Shaping a minibinder against a YolD-like protein

A valine at the end of a strand, with side chains from two helices of the starting binder gathered around it, marked this site on a YolD-like family protein from a Clostridiaceae bacterium. The binder was a 79-residue miniprotein. All structures and mutational effects here came from computational prediction, and none was measured.

Target: MKLERLITKGVQQNIPIEIQILLWNMQNKLRKQQKEINYLQVYRLEAIQKHLQLIEHTAEQPFYQMSYYCVVENAVTEKVYIIETDYHTKLVETMLLASEY

Starting binder: MDLYKVRFNDFDDDDDDDDDDELFDILFDLMQAFSSLNPDDISDEVIETLAGIQRKLIKKMAPGYSFKYVSDDERERER

Structure prediction before any mutation:
Amino acid sequence: MKLERLITKGVQQNIPIEIQILLWNMQNKLRKQQKEINYLQVYRLEAIQKHLQLIEHTAEQPFYQMSYYCVVENAVTEKVYIIETDYHTKLVETMLLASEY
Amino acid sequence: MDLYKVRFNDFDDDDDDDDDDELFDILFDLMQAFSSLNPDDISDEVIETLAGIQRKLIKKMAPGYSFKYVSDDERERER
Repeated sequence: MKLERLITKGVQQNIPIEIQILLWNMQNKLRKQQKEINYLQVYRLEAIQKHLQLIEHTAEQPFYQMSYYCVVENAVTEKVYIIETDYHTKLVETMLLASEY
Repeated sequence: MDLYKVRFNDFDDDDDDDDDDELFDILFDLMQAFSSLNPDDISDEVIETLAGIQRKLIKKMAPGYSFKYVSDDERERER
């Protein structure tokens, strides 16, 4: 099954590319760790300092909660979703701002 | 809603996809190690140094990271 990844204009305009790459990596690690994941993955981003980013990754059914501090060029405060849609021939993950949902 | 298809491409012709996975694993390990520390105890000098290292890793991955606008009609045809 092919995996396709999309972002919204809101993500493209508001989430720095380095943080987008971090979120996709966290999503990849989740899929390697769990056989089955929820279609809705929640990433809460909080700027602790200019270069210090907090990312809280949560999901329900199965429950998942992990938080990471990471160093970035420009930390942001946003709530981001990655939502899975299964189209039978492919699996699509879309990254979007919570305000776009 | 405007959507953009995301692609990861290799930055360097020498590199394989396996090398990109290794860089992502190193980045993730750095994030986990950093998260075990008290953020109030981390000096600005350490933050700047680690930001420099992370920026170099991301710079290697970012040229292969691109996105392309996807119309609603294009999405329907790909079903």

Round 1. The mutations p.Pro39Glu + p.Ala51Arg + p.Ile58Phe + p.Ala62Ile replaced residues touching, respectively, target Tyr69, Val71, Glu18 with Ile21, and, faintly, Ile21. The design was predicted to bind more tightly and became the running best. Glu39 hydrogen-bonded to target Tyr69, while Arg51 bonded to His51 and formed a salt bridge with Glu73. Phe58 reached target Leu22 and Ile62 met Ile17. Fuller hydrophobic coverage and charge pairing plausibly helped, though their shares were unresolved.

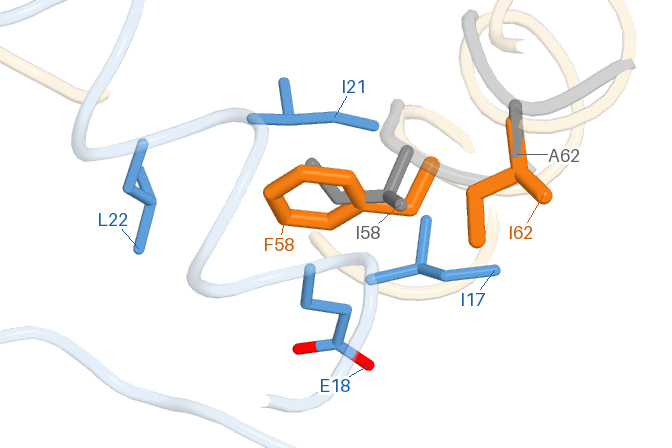
The p.Ile58Phe + p.Ala62Ile mutations beside target Ile17, Glu18, Ile21 and Leu22, with old side chains gray, new ones orange and target residues blue. Here and below, any dashes link polar atoms that lie close in one sampled model; some don't hold up in repeat predictions, and the text doesn't count them.

Round 2. In p.Tyr4Phe + p.Ser35Met + p.Asp44Glu + p.Val70Thr, the tyrosine had lain along target Ile7 to Lys9 and Gln12. The serine had grazed Ser67 and Tyr69, the aspartate had grazed Gln49, and the valine had no steady partner. Predicted binding weakened, and the set was dropped. Phe4 kept the same contacts, Met35 lay across target Ser67 to Tyr69, and the other two made no lasting contact, leaving the decline unexplained.

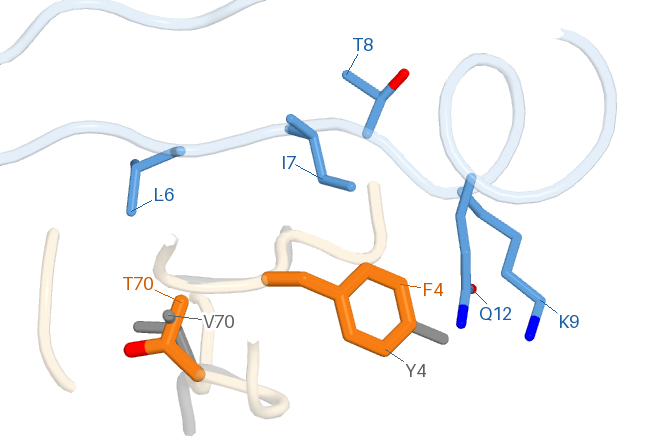
The p.Tyr4Phe + p.Val70Thr mutations with target Leu6 to Lys9 and Gln12.

Round 3. Before p.Lys5Arg + p.Leu50Val, the lysine paired with target Glu4 and touched Leu6, and the leucine rested on Val71. This variant was predicted to bind more tightly and was carried forward. Both replacements kept those partners, so the cause was unclear, although binder Phe24 gained a backbone hydrogen bond to target Asn25.

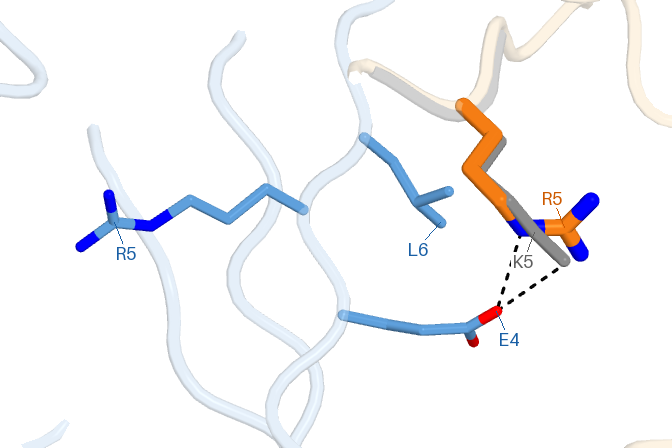
The p.Lys5Arg mutation with target Glu4, Arg5 and Leu6.

Round 4. The mutation p.Ile42Val shortened a loop residue that leaned on target Leu52. Tighter binding was predicted, making this the running best. Val42 had no steady target contact, while binder Met31 gained target Met26. The smaller side chain may have let the neighbouring helix settle differently.

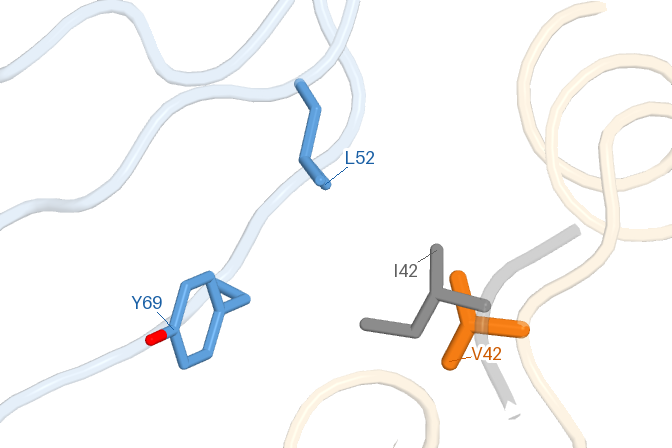
The p.Ile42Val mutation with target Leu52 and Tyr69.

Round 5. With p.Asp2Glu, the change fell on a residue that touched target Lys9 and shared a backbone hydrogen bond with it. Predicted binding was essentially unchanged, so aspartate stayed. Glu2 kept the bond, which probably made side-chain length unimportant.

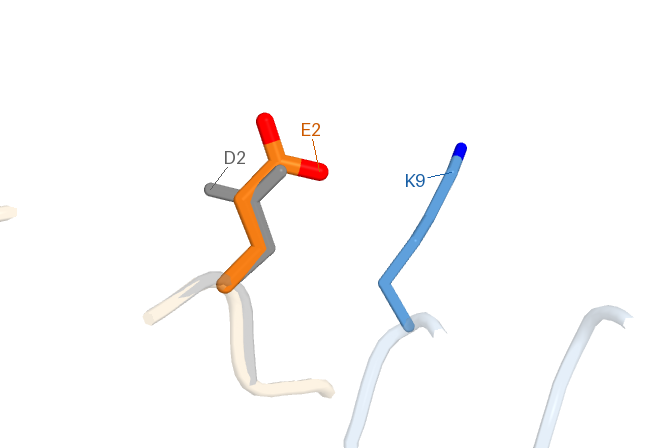
The p.Asp2Glu mutation with target Lys9.

Round 6. Next came p.Arg5Lys + p.Phe24His + p.Arg51Lys + p.Arg55Met. The first arginine had paired with target Glu4, the phenylalanine had covered Ile21 and Asn25, and the other arginines had paired with Glu73, Arg51 also touching His51 and Val71. The design was predicted to bind much more weakly and was discarded. All three salt bridges vanished, and His24 hydrogen-bonded to target Asn25 but left Ile21. Lost charge pairing was a likely contributor.

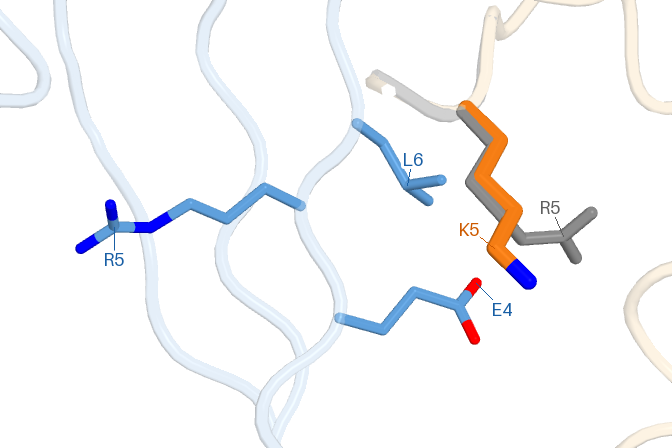
The p.Arg5Lys mutation with target Glu4, Arg5 and Leu6.

Round 7. The pair p.Ser35Thr + p.Val42Ile altered a serine that touched target Tyr68 and bonded to the Tyr69 backbone, and a valine with no steady partner. Much weaker binding was predicted, and neither was kept. Thr35 preserved the serine's contacts, and Ile42 only brushed target Leu52. Undoing round 4 probably cost something, and threonine's extra methyl may have added strain.

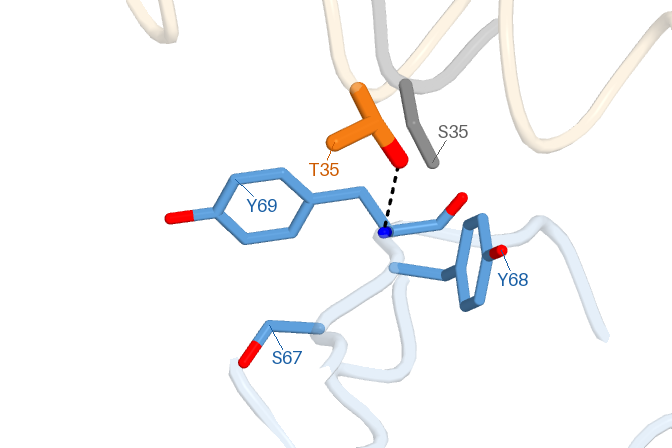
The p.Ser35Thr mutation with target Ser67, Tyr68 and Tyr69.

Round 8. The mutation p.Ile62Val trimmed a side chain resting on target Ile17. The prediction hardly moved, and isoleucine remained. Valine still reached Ile17, suggesting that either branched hydrophobe sufficed.

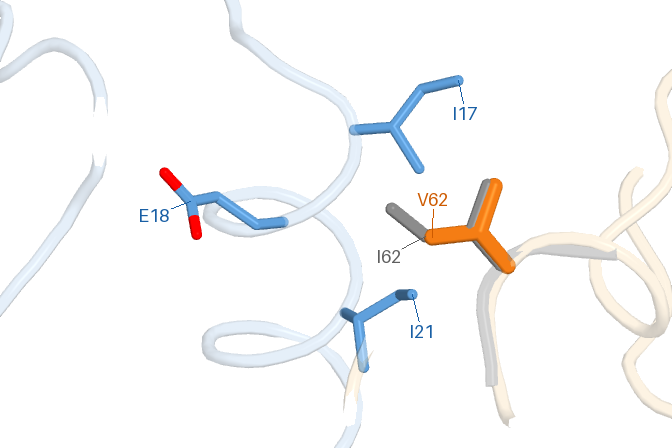
The p.Ile62Val mutation with target Ile17, Glu18 and Ile21.

Round 9. In p.Val6Tyr + p.Val50Ala, the first valine had contacted target Arg5, Ile7 and Trp24, with a backbone hydrogen bond to Arg5, and the second had touched Val71. The variant was predicted to bind far more weakly and was set aside. Tyr6 hydrogen-bonded to target Gln20 and Trp24 but lost the backbone bond, while Ala50 still met Val71. The large ring may have disturbed the pairing of binder and target strands.

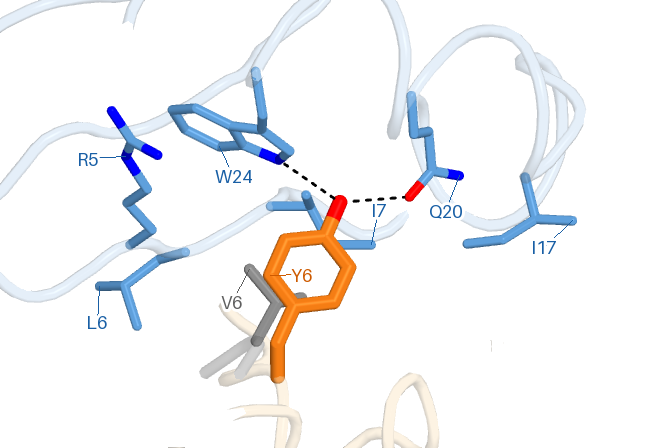
The p.Val6Tyr mutation with target Arg5 to Ile7, Ile17, Gln20 and Trp24.

Round 10. The mutation p.Val70Leu enlarged a loop residue that skimmed target Leu6. Predicted binding stayed about level, and the running best stood. Leucine came no more firmly into contact, consistent with a peripheral position.

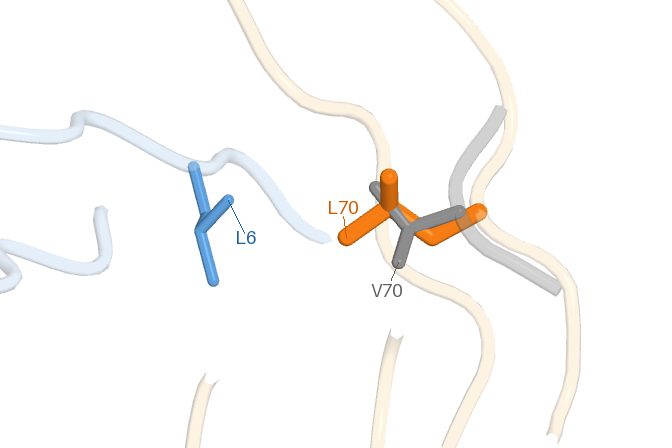
The p.Val70Leu mutation with target Leu6.

Round 11. For p.Tyr4Trp + p.Glu78Leu, the tyrosine had spanned target Ile7 to Lys9 and Gln12, while the glutamate had no stable partner. The design was predicted to bind more tightly and took over as the running best. Trp4 kept those contacts, including the backbone bond to Ile7. Leu78 settled against target Tyr87 and made a backbone hydrogen bond to it. Either the broader ring or this added foothold could have helped.

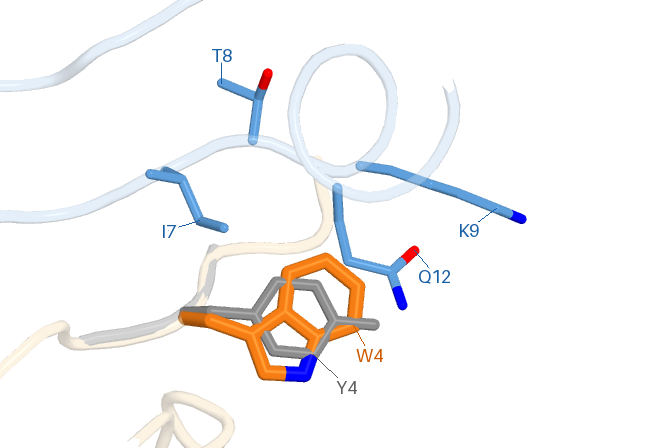
The p.Tyr4Trp mutation with target Ile7, Thr8, Lys9 and Gln12.

Round 12. Before p.Leu3Val + p.Gln54Arg, the leucine touched target Thr8, and the glutamine lay on Val71 and bonded to its backbone. Predicted binding became much weaker, so both were dropped. Val3 added target Leu6, and Arg54 added Leu22 and a salt bridge to Glu18. Yet binder Phe34 lost target Cys70, hinting that the new contacts came at the expense of neighbouring fit.

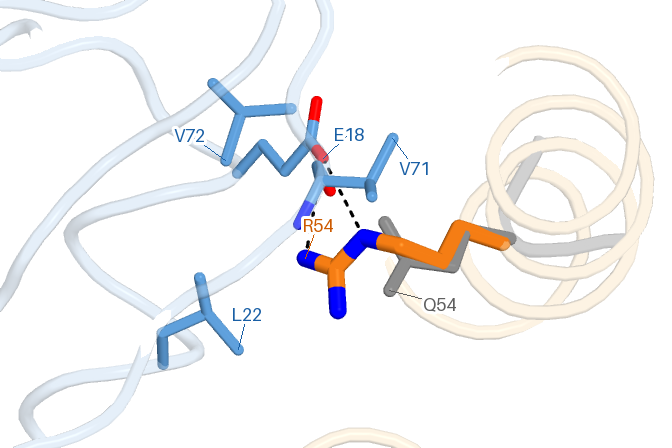
The p.Gln54Arg mutation with target Glu18, Leu22, Val71 and Val72.

Round 13. The mutations p.Phe24Ile + p.Leu27Phe changed helix residues facing target Asn25 and Leu22, respectively. This design was predicted to bind much more weakly and went no further. Both partners remained, but the backbone bond to Asn25 disappeared, as did the salt bridge from binder Asp25 to target Lys29. Moving the aromatic bulk one turn along may have shifted the helix.

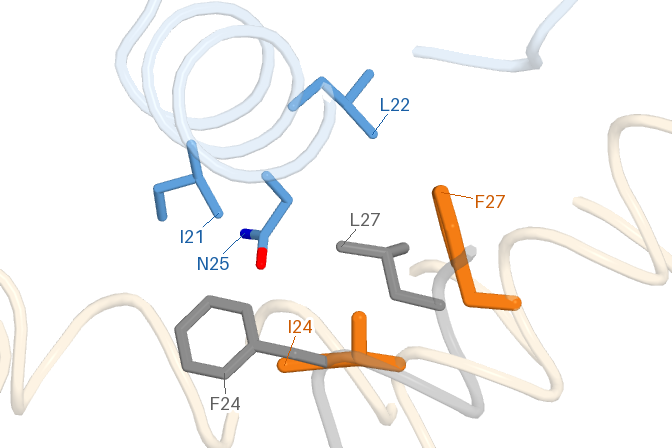
The p.Phe24Ile + p.Leu27Phe mutations with target Ile21, Leu22 and Asn25.

Round 14. In p.Ser35Met + p.Phe58His, the serine had touched target Tyr68 and bonded to the Tyr69 backbone, and the phenylalanine had covered Glu18, Ile21 and Leu22. Far weaker binding was predicted, and the pair was rejected. Met35 met target Tyr69 and Val71 without that bond. His58 hydrogen-bonded to Glu18 but abandoned both hydrophobic neighbours, probably a poor exchange.

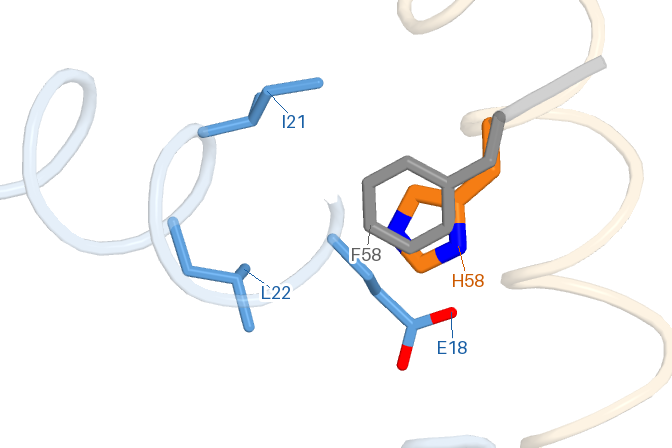
The p.Phe58His mutation with target Glu18, Ile21 and Leu22.

Round 15. The set p.Asp2Gly + p.Gln32Met + p.Phe34Leu + p.Phe58Tyr replaced residues contacting, in order, target Lys9; Tyr68; Leu52 and Tyr69 to Val71; and Glu18, Ile21 and Leu22. It was predicted to bind much more weakly, leaving the running best in place. Gly2 and Met32 kept their partners, but Leu34 lost target Leu52 and Val71, and Tyr58 retained only Glu18. Thinner hydrophobic packing was a plausible cause.

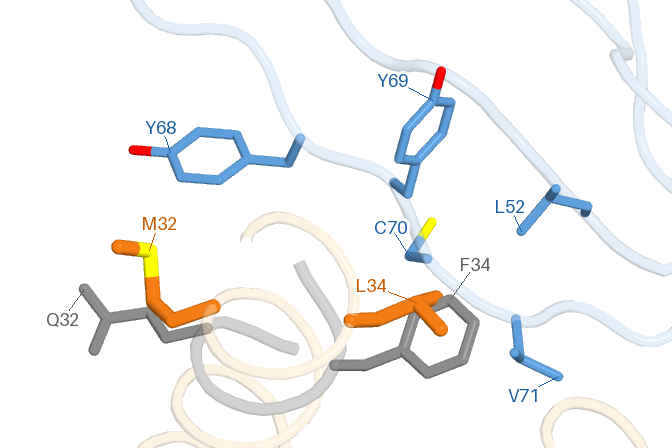
The p.Phe34Leu + p.Gln32Met mutations with target Leu52 and Tyr68 to Val71.

Round 16. Before p.Asp2Gly + p.Arg51Gln, the aspartate shared a backbone bond with target Lys9, and the arginine engaged His51, Val71 and Glu73. Predicted binding weakened greatly, and neither was retained. Gly2 preserved the bond, whereas Gln51 touched only Val71. Losing arginine's polar contacts fitted round 6, though glycine's flexibility could also have mattered.

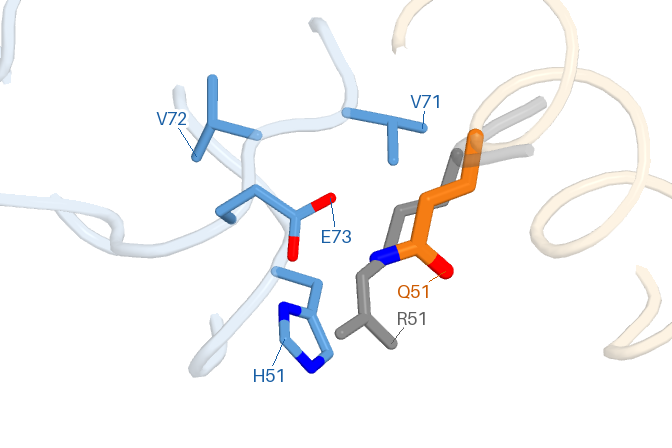
The p.Arg51Gln mutation with target His51 and Val71 to Glu73.

The best design overall came from round 11 and combined the mutations of rounds 1, 3, 4 and 11. It was predicted to bind far more tightly than the start, with a confidently modelled interface.

Final binder: MDLWRVRFNDFDDDDDDDDDDELFDILFDLMQAFSSLNEDDVSDEVIETVRGIQRKLFKKMIPGYSFKYVSDDERERLR

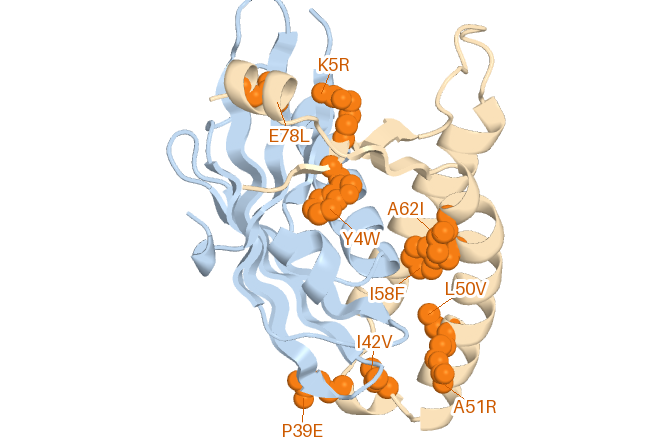
The final complex, with the target pale blue, the binder pale orange and side chains that differ from the start as orange spheres.

For this target, the predictions favored a binder strand paired with target Arg5 to Lys9, carrying tryptophan at binder position 4, arginine at 5 and a compact valine at 6. They favored hydrophobic cover from binder Phe34 on target Leu52 and Tyr69 to Val71, Phe58 on Ile21 and Leu22, isoleucine or valine at 62 on Ile17, and Leu78 on Tyr87. The preferred polar anchors were binder Arg51 and Arg55 at target Glu73, Asp25 at Lys29, and Ser35 and Gln54 at the backbone of Tyr69 and Val71. Valine was favored over isoleucine at binder position 42.

Changes to avoid, judged from combined mutations and therefore tentative, were extra bulk at binder positions 6, 27, 35 and 54, more polar rings at 58, and loss of Phe24, Phe34 or Arg51. Designs that gained a hydrogen bond or salt bridge were often predicted to bind more weakly when existing packing or backbone pairing gave way.